# Mutating a minibinder against a GntR-type helix-turn-helix protein

The target is an HTH gntR-type domain-containing protein from Actinomycetes, and the sequence used here may be a single domain of it. The binding site combines a helical surface rich in positive charge with neighbouring strands and loops.

Target sequence: MAGTRSPPTVSVMTIDREGPVPPYRQIAENLRARIANGTIPPGRRIPSLVALEAEFGVARDTLRKAVKVLKDEGLVETVTGMGVYVVDNHSEDQAGSGMV

Starting binder sequence: SNARRRRKLRAIRRLFRQVLRMIRDPGVSKVEKEEAADNLYFMVEDLFGEDGDYEEAKRVIKKLEKEIKAEMERVARQ

Modelled complex:
């Protein structure tokens, strides 16, 4: 099955290696979208680098740079020994959502 | 500053020894060992990134990757 590509588990994401946007930013955009639309909820772990490598087919250094973009934006944080987690700040909105 | 850097390096060494212990534990899966190593690399990036030392972080990670790979290979030969 020489013509078989990577599994189609990536819903809409294909890395554009010819354009001006580096792959690590494209991966960061993909993960940011999953966080924003609730696919990865606050307080939950993002896919591991092992899983992301299988998904995107890029080097570990590229994946670490993508995660760093999200960390620098405050969307995720490392929990020592556990992985990279979506920051859980929903408590700031708790008081306003249920009082009408 | 030098005290903060020494503290960061001690944290890295402590977690590295924990990763080695996990690698040597047959009850820990290969995926869990790889994830623990990746989490160590994330800590290195975080600690050196506070000072903007991204190139040093890459060098440290490369060294740790080599050592971790060697230990995983040694354990796999048993």
């Amino acid at each position: 099955m020489a013509g078989t590509r990577s599994p189609p588990t990536v819903s809409v994401m294909t890395i554009d290696r010819e354009g001006p946007v580096p792959p690590y930013r494209q991966i960061a955009e993909n993960l940011r979208a999953r966080i924003a639309n609730g696919t990865i909820p606050p307080g939950r772990r993002i896919p591991s680098l092992v899983a992301l490598e299988a998904e995107f087919g890029v080097a570990r250094d590229t994946l670490r740079k993508a995660v760093k973009v999200l960390k620098d934006e405050g969307l995720v944080e490392t929990v020592t020994g556990m992985g990279v987690y979506v920051v859980d700040n929903h408590s700031e909105d708790q008081a306003g959502s249920g009082m009408v | 500053s030098n005290a903060r850097r020494r503290r960061k390096l001690r944290a890295i060494r402590r977690l590295f020894r924990q990763v080695l212990r996990m690698i040597r534990d047959p009850g820990v899966s290969k995926v869990e060992k790889e994830e623990a190593a990746d989490n160590l690399y994330f800590m290195v990036e975080d600690l050196f990134g506070e000072d903007g030392d991204y190139e040093e972080a890459k060098r440290v990670i490369k060294k740790l990757e080599k050592e971790i790979k060697a230990e995983m290979e040694r354990v796999a030969r048993q």

All structures and binding outcomes described here are computed, and none has been measured.

At the start, binder helix 2 supplies most of the interface. Its F42 rests against the target's nonpolar L49, V67 and V84, while its D38, E45 and D46 form salt bridges with target R60, R64 and K71, respectively. Each mutant is made from the running best, initially this design, and compared with it.

## D46L

The helix 2 mutant D46L is predicted to bind far worse and is dropped. The aspartate pairs with target K71 and hydrogen-bonds to target T78. Leucine is similar in size but can do neither, which probably explains why the mutant has no reliable modelled placement.

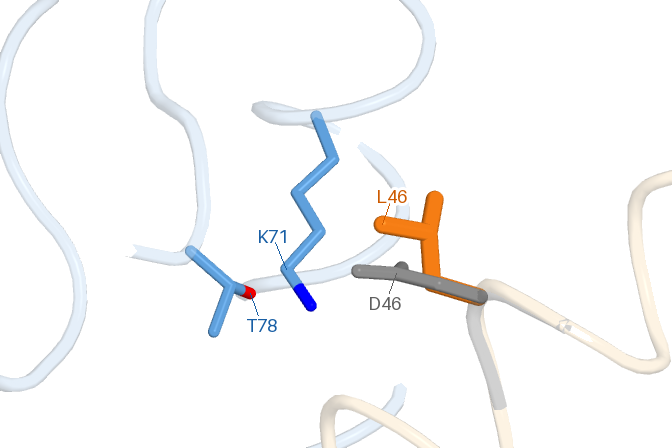
D46L is overlaid on the earlier pose, with the old side chain gray, the new one orange and target K71 and T78 blue. In every panel, a dashed line is a polar contact in that particular model; some don't hold up in repeat predictions, and the text doesn't count them.

## E45D and I61T

Combining E45D in helix 2 with I61T in helix 3 lowers predicted affinity, so neither is kept. Binder E45 forms a salt bridge with target R64, which I61 grazes. Shorter side chains may reach that arginine less well, but the new pose is uncertain and the effects cannot be separated.

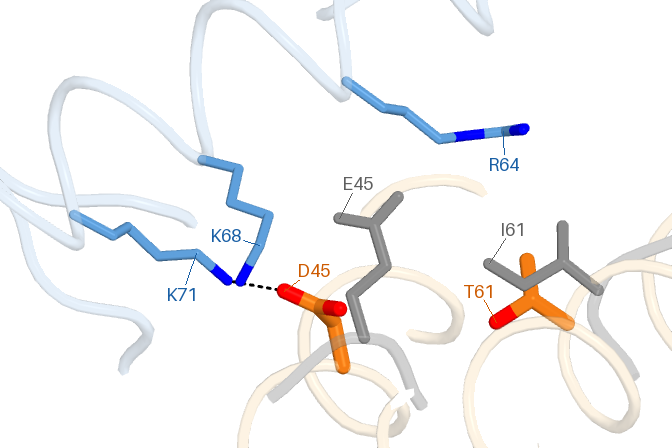
E45D and I61T appear with target R64, K68 and K71.

## Y41I and F42Y

Together, Y41I and F42Y in helix 2 are predicted to destabilize the complex and are discarded. Binder Y41 lies against target R64, and F42 occupies the nonpolar patch. Losing one ring or burying a hydroxyl on the other could be costly, though no dependable pose shows which.

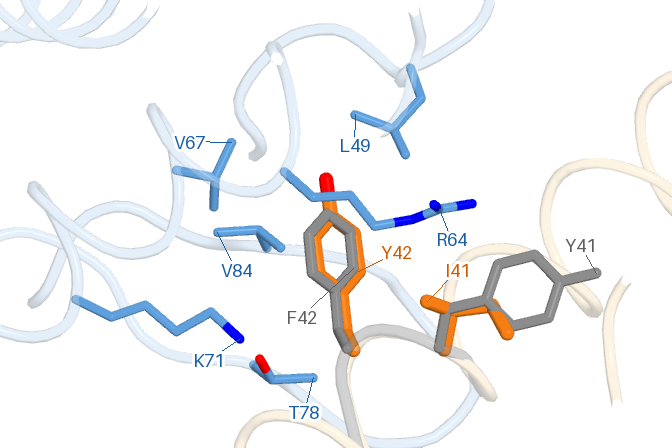
Y41I and F42Y are shown with target L49, R64, V67, K71, T78 and V84.

## E35H and K58H

With E35H in helix 2 and K58H in helix 3, predicted affinity is much higher, and this mutant becomes the running best. Binder E35 hydrogen-bonds to target S48, whereas H35 lies along the target loop at R45, P47 and S48. Binder K58 has no lasting partner, and H58 just reaches target D61.

The pose also shifts. Binder E34 gains a hydrogen bond to target S48, and binder D38 and N39 bond to the backbone of target L49 and V79, respectively, although D38 loses its bridge to target R60. A closer fit along the loop and strand may explain the gain, but neither mutation can be credited alone.

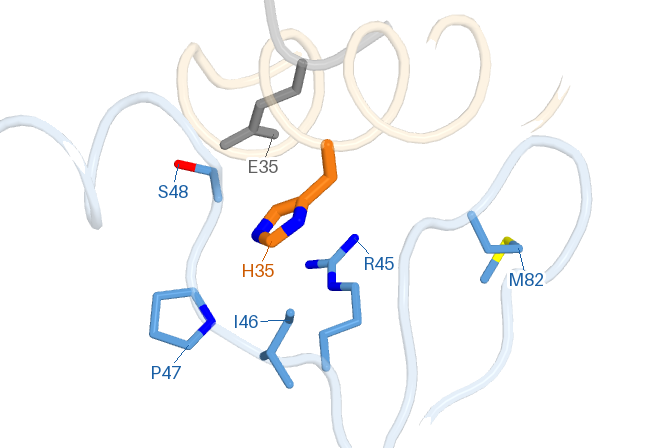
E35H is shown beside target R45, I46, P47, S48 and M82.

## G49A

G49A in helix 2 leaves predicted affinity about the same and is not adopted. Neither residue holds a steady contact with the target, so the added methyl group seems to have nothing to engage.

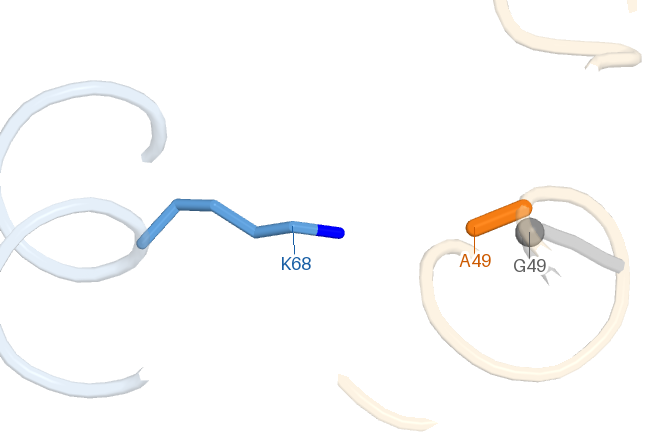
G49A appears with target K68.

## E65A

The helix 3 mutant E65A is predicted to bind about as well as the running best, which stays in place. A salt bridge to target R64 gives way to a glancing contact with target R60. That bridge apparently contributes little here, perhaps because exposed charges are already well solvated.

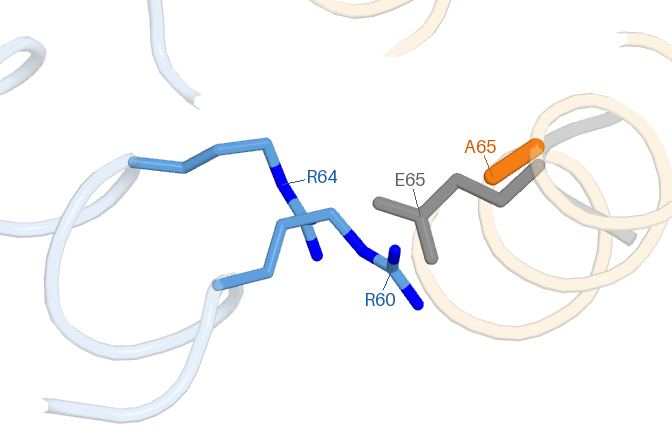
E65A is drawn with target R60 and R64.

## I61E

Predicted affinity is lower for I61E in helix 3, so isoleucine stays. Its light contact with target R64 becomes a salt bridge, which by itself does not explain the loss. Removing water from the new carboxylate may cost more than the pairing returns.

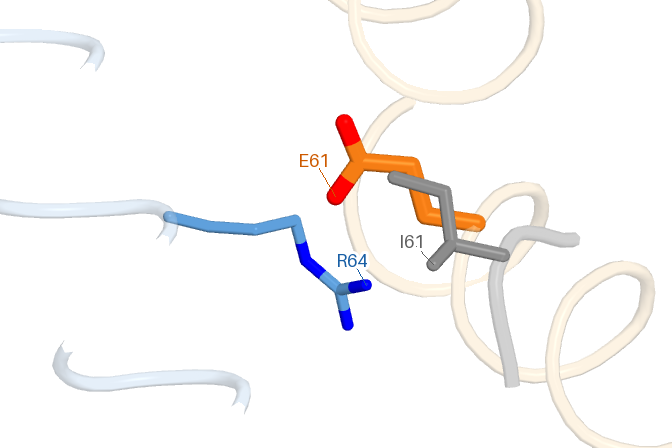
I61E is shown next to target R64.

## H35F and I61K

H35F with I61K is predicted to destabilize the complex greatly, and both are rejected. The mutant cannot be placed with confidence. Phenylalanine lacks the polar ring nitrogens that histidine brings to target R45, P47 and S48, while lysine could put a positive charge near target R64. Either change may be responsible.

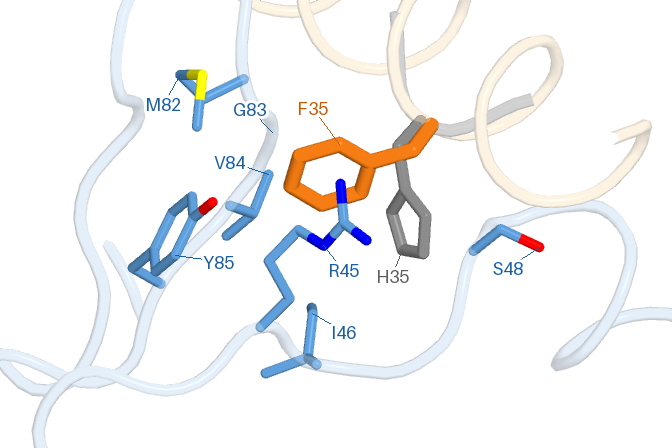
H35F is overlaid on the earlier pose near target R45, I46, S48 and M82 through Y85.

## F42V and E45W

The helix 2 pair F42V and E45W is predicted to bind much worse and is set aside. Binder F42 now touches target L49, R64, V67, T78 and V84, a surface that valine is probably too small to cover. Tryptophan also removes the charge that pairs binder E45 with target R64. No trustworthy pose remains to distinguish these losses.

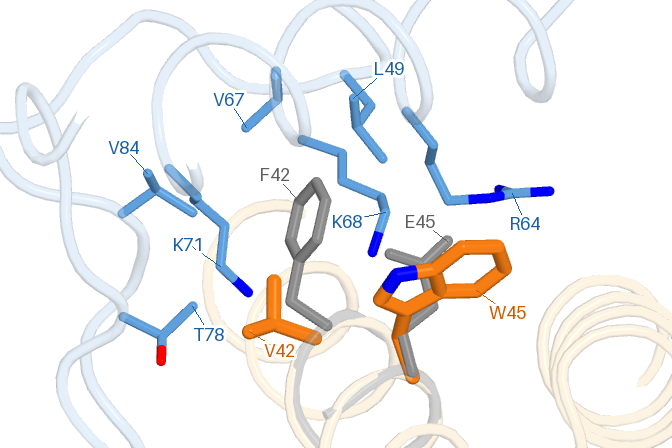
F42V and E45W are overlaid on the earlier pose among target L49, R64, V67, K68, K71, T78 and V84.

## D46E and E65A

Making D46E and E65A together lowers predicted affinity, leaving the running best unchanged. Binder E46 retains the salt bridge to target K71, while A65 again loses target R64 and skims R60. Because E65A alone makes little difference, D46E is the likelier cause. Its extra methylene may make the same pairing harder to accommodate.

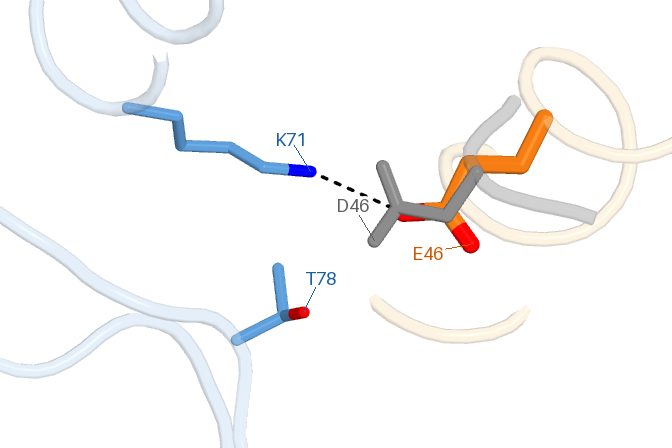
D46E appears with target K71 and T78.

## E34T

E34T in helix 2 is predicted to bind far worse, so glutamate is retained. Both side chains touch target V50, but only glutamate hydrogen-bonds to target S48. This single mutation suggests that reaching the serine with a good acceptor matters considerably.

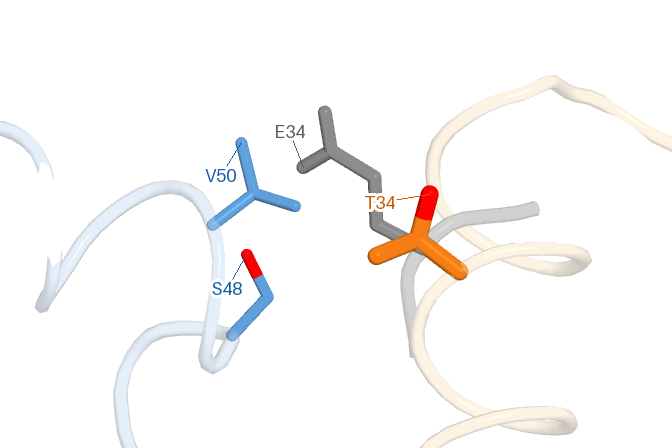
E34T is drawn with target S48 and V50.

## L15Q

L15Q in helix 1 is predicted to stabilize the complex and joins the running best. Leucine only brushes target G81, while glutamine lightly meets both T80 and G81. Elsewhere, binder H35 gains contact with target G83, and binder N39 adds hydrogen bonds to the backbone of target M82 and G83. A polar neighbour may let this loop settle more closely against helix 2.

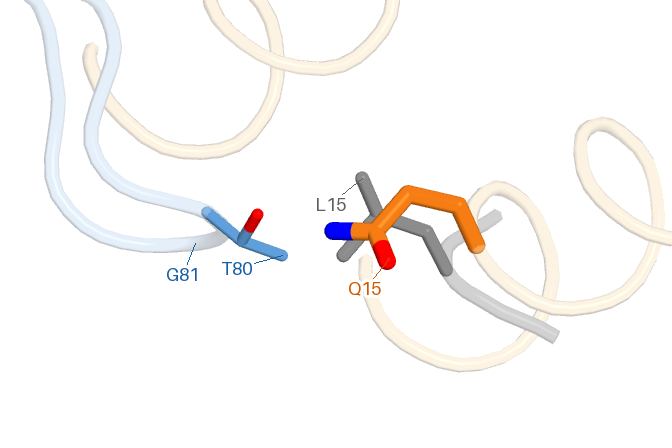
L15Q is shown beside target T80 and G81.

## D38H and N39K

Predicted affinity falls sharply with D38H and N39K in helix 2, and neither is carried forward. Binder D38 hydrogen-bonds to the backbone of target L49, and N39 to that of target V79, G81, M82 and G83. Larger replacements may not fit so near the main chain, although the mutant's placement is unresolved.

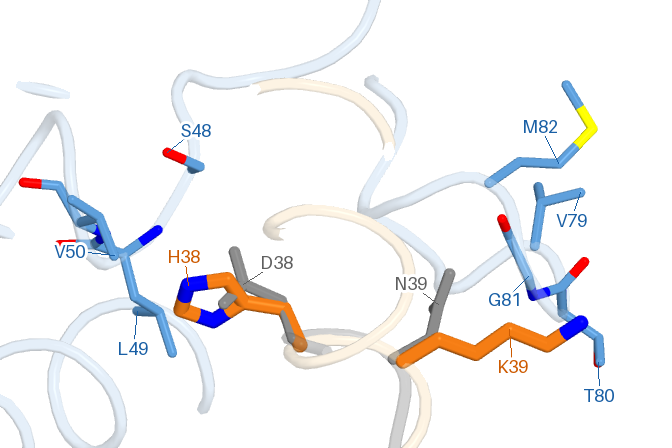
D38H and N39K are overlaid on the earlier pose with target S48 through V50 and V79 through M82.

## I61W

The I61W mutant is predicted to bind much worse and is discarded. Isoleucine by now sits against target R64, whereas tryptophan yields no convincing pose. Taken with the threonine, glutamate and lysine mutants, this suggests a preference for a medium-sized nonpolar side chain.

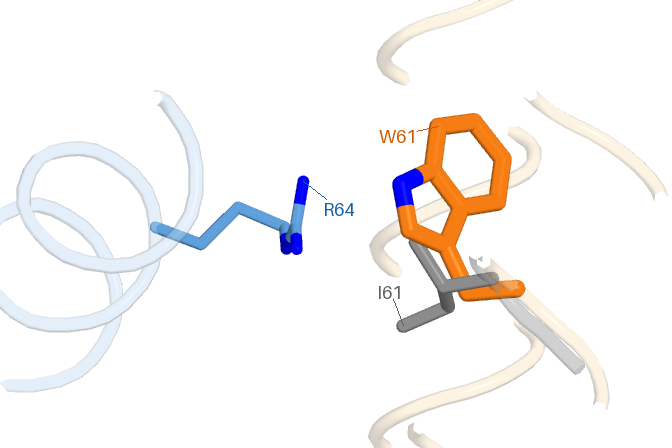
I61W is overlaid on the earlier pose beside target R64.

## E34W and H35S

E34W and H35S are together predicted to destabilize the complex severely, so the running best stands. Tryptophan removes the carboxylate that bonds to target S48, and serine removes the ring lying against target R45, P47, S48 and G83. The new arrangement is uncertain, but the loss is consistent with the E34T result.

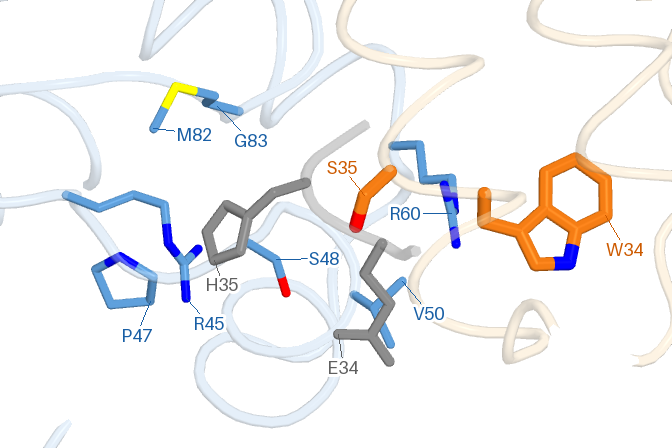
E34W and H35S appear with target R45, P47, S48, V50, R60, M82 and G83.

## N39A and K69D

The mutant carrying N39A in helix 2 and K69D in helix 3 is predicted to bind better and becomes the running best. Alanine gives up asparagine's hydrogen bonds to the target backbone but still nestles against T80 and G83. Binder K69 has no persistent contact, whereas D69 forms a salt bridge with target R60.

Binder Q15 also settles against target T80, F42 reaches target K71, and H58 hydrogen-bonds to target D61, while H35 leaves target G83. The charge reversal may outweigh the lost bonds, or alanine may allow a closer fit. Neither mutation is tested alone.

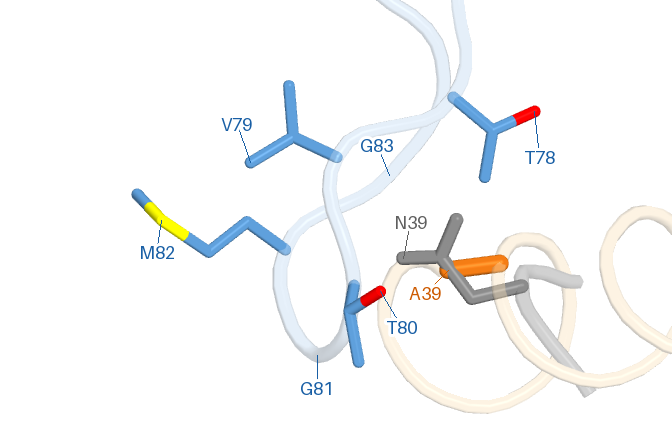
N39A is shown with target T78 through G83.

## The final design and what the target wants

The overall best carries L15Q, E35H, N39A, K58H and K69D. It is predicted to bind far better than the starting design, and its interface is modelled with confidence.

Final binder sequence: SNARRRRKLRAIRRQFRQVLRMIRDPGVSKVEKEHAADALYFMVEDLFGEDGDYEEAHRVIKKLEKEIDAEMERVARQ

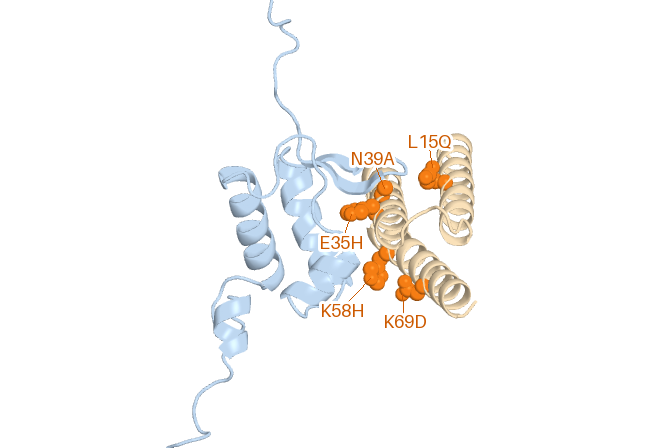
The final complex shows the target in pale blue and the binder in pale orange, with mutated side chains as orange spheres.

The predictions favor an interface carried by binder helix 2. Glutamate at 34 and aspartate at 38 accept hydrogen bonds from target S48 and the L49 backbone, and histidine at 35 lies along the adjoining loop. Phenylalanine at 42 covers the nonpolar patch, and a short acidic side chain at 46 pairs with target K71. Near target T80, the favored design has a small residue at binder position 39 and glutamine at 15.

On binder helix 3, it has histidine at 58 facing target D61, isoleucine at 61 against target R64, and aspartate at 69 facing target R60. The choices at 35, 39, 58 and 69 rest only on paired mutations.

The predictions disfavor removing the carboxylates at binder positions 34 and 46, or placing charge or bulk at 61. With less certainty, they also disfavor replacing H35 or F42 and enlarging positions 38 and 39. Against this positively charged site, an added salt bridge is not enough by itself to raise predicted affinity, and each side chain appears to need the size and polarity that suit its position.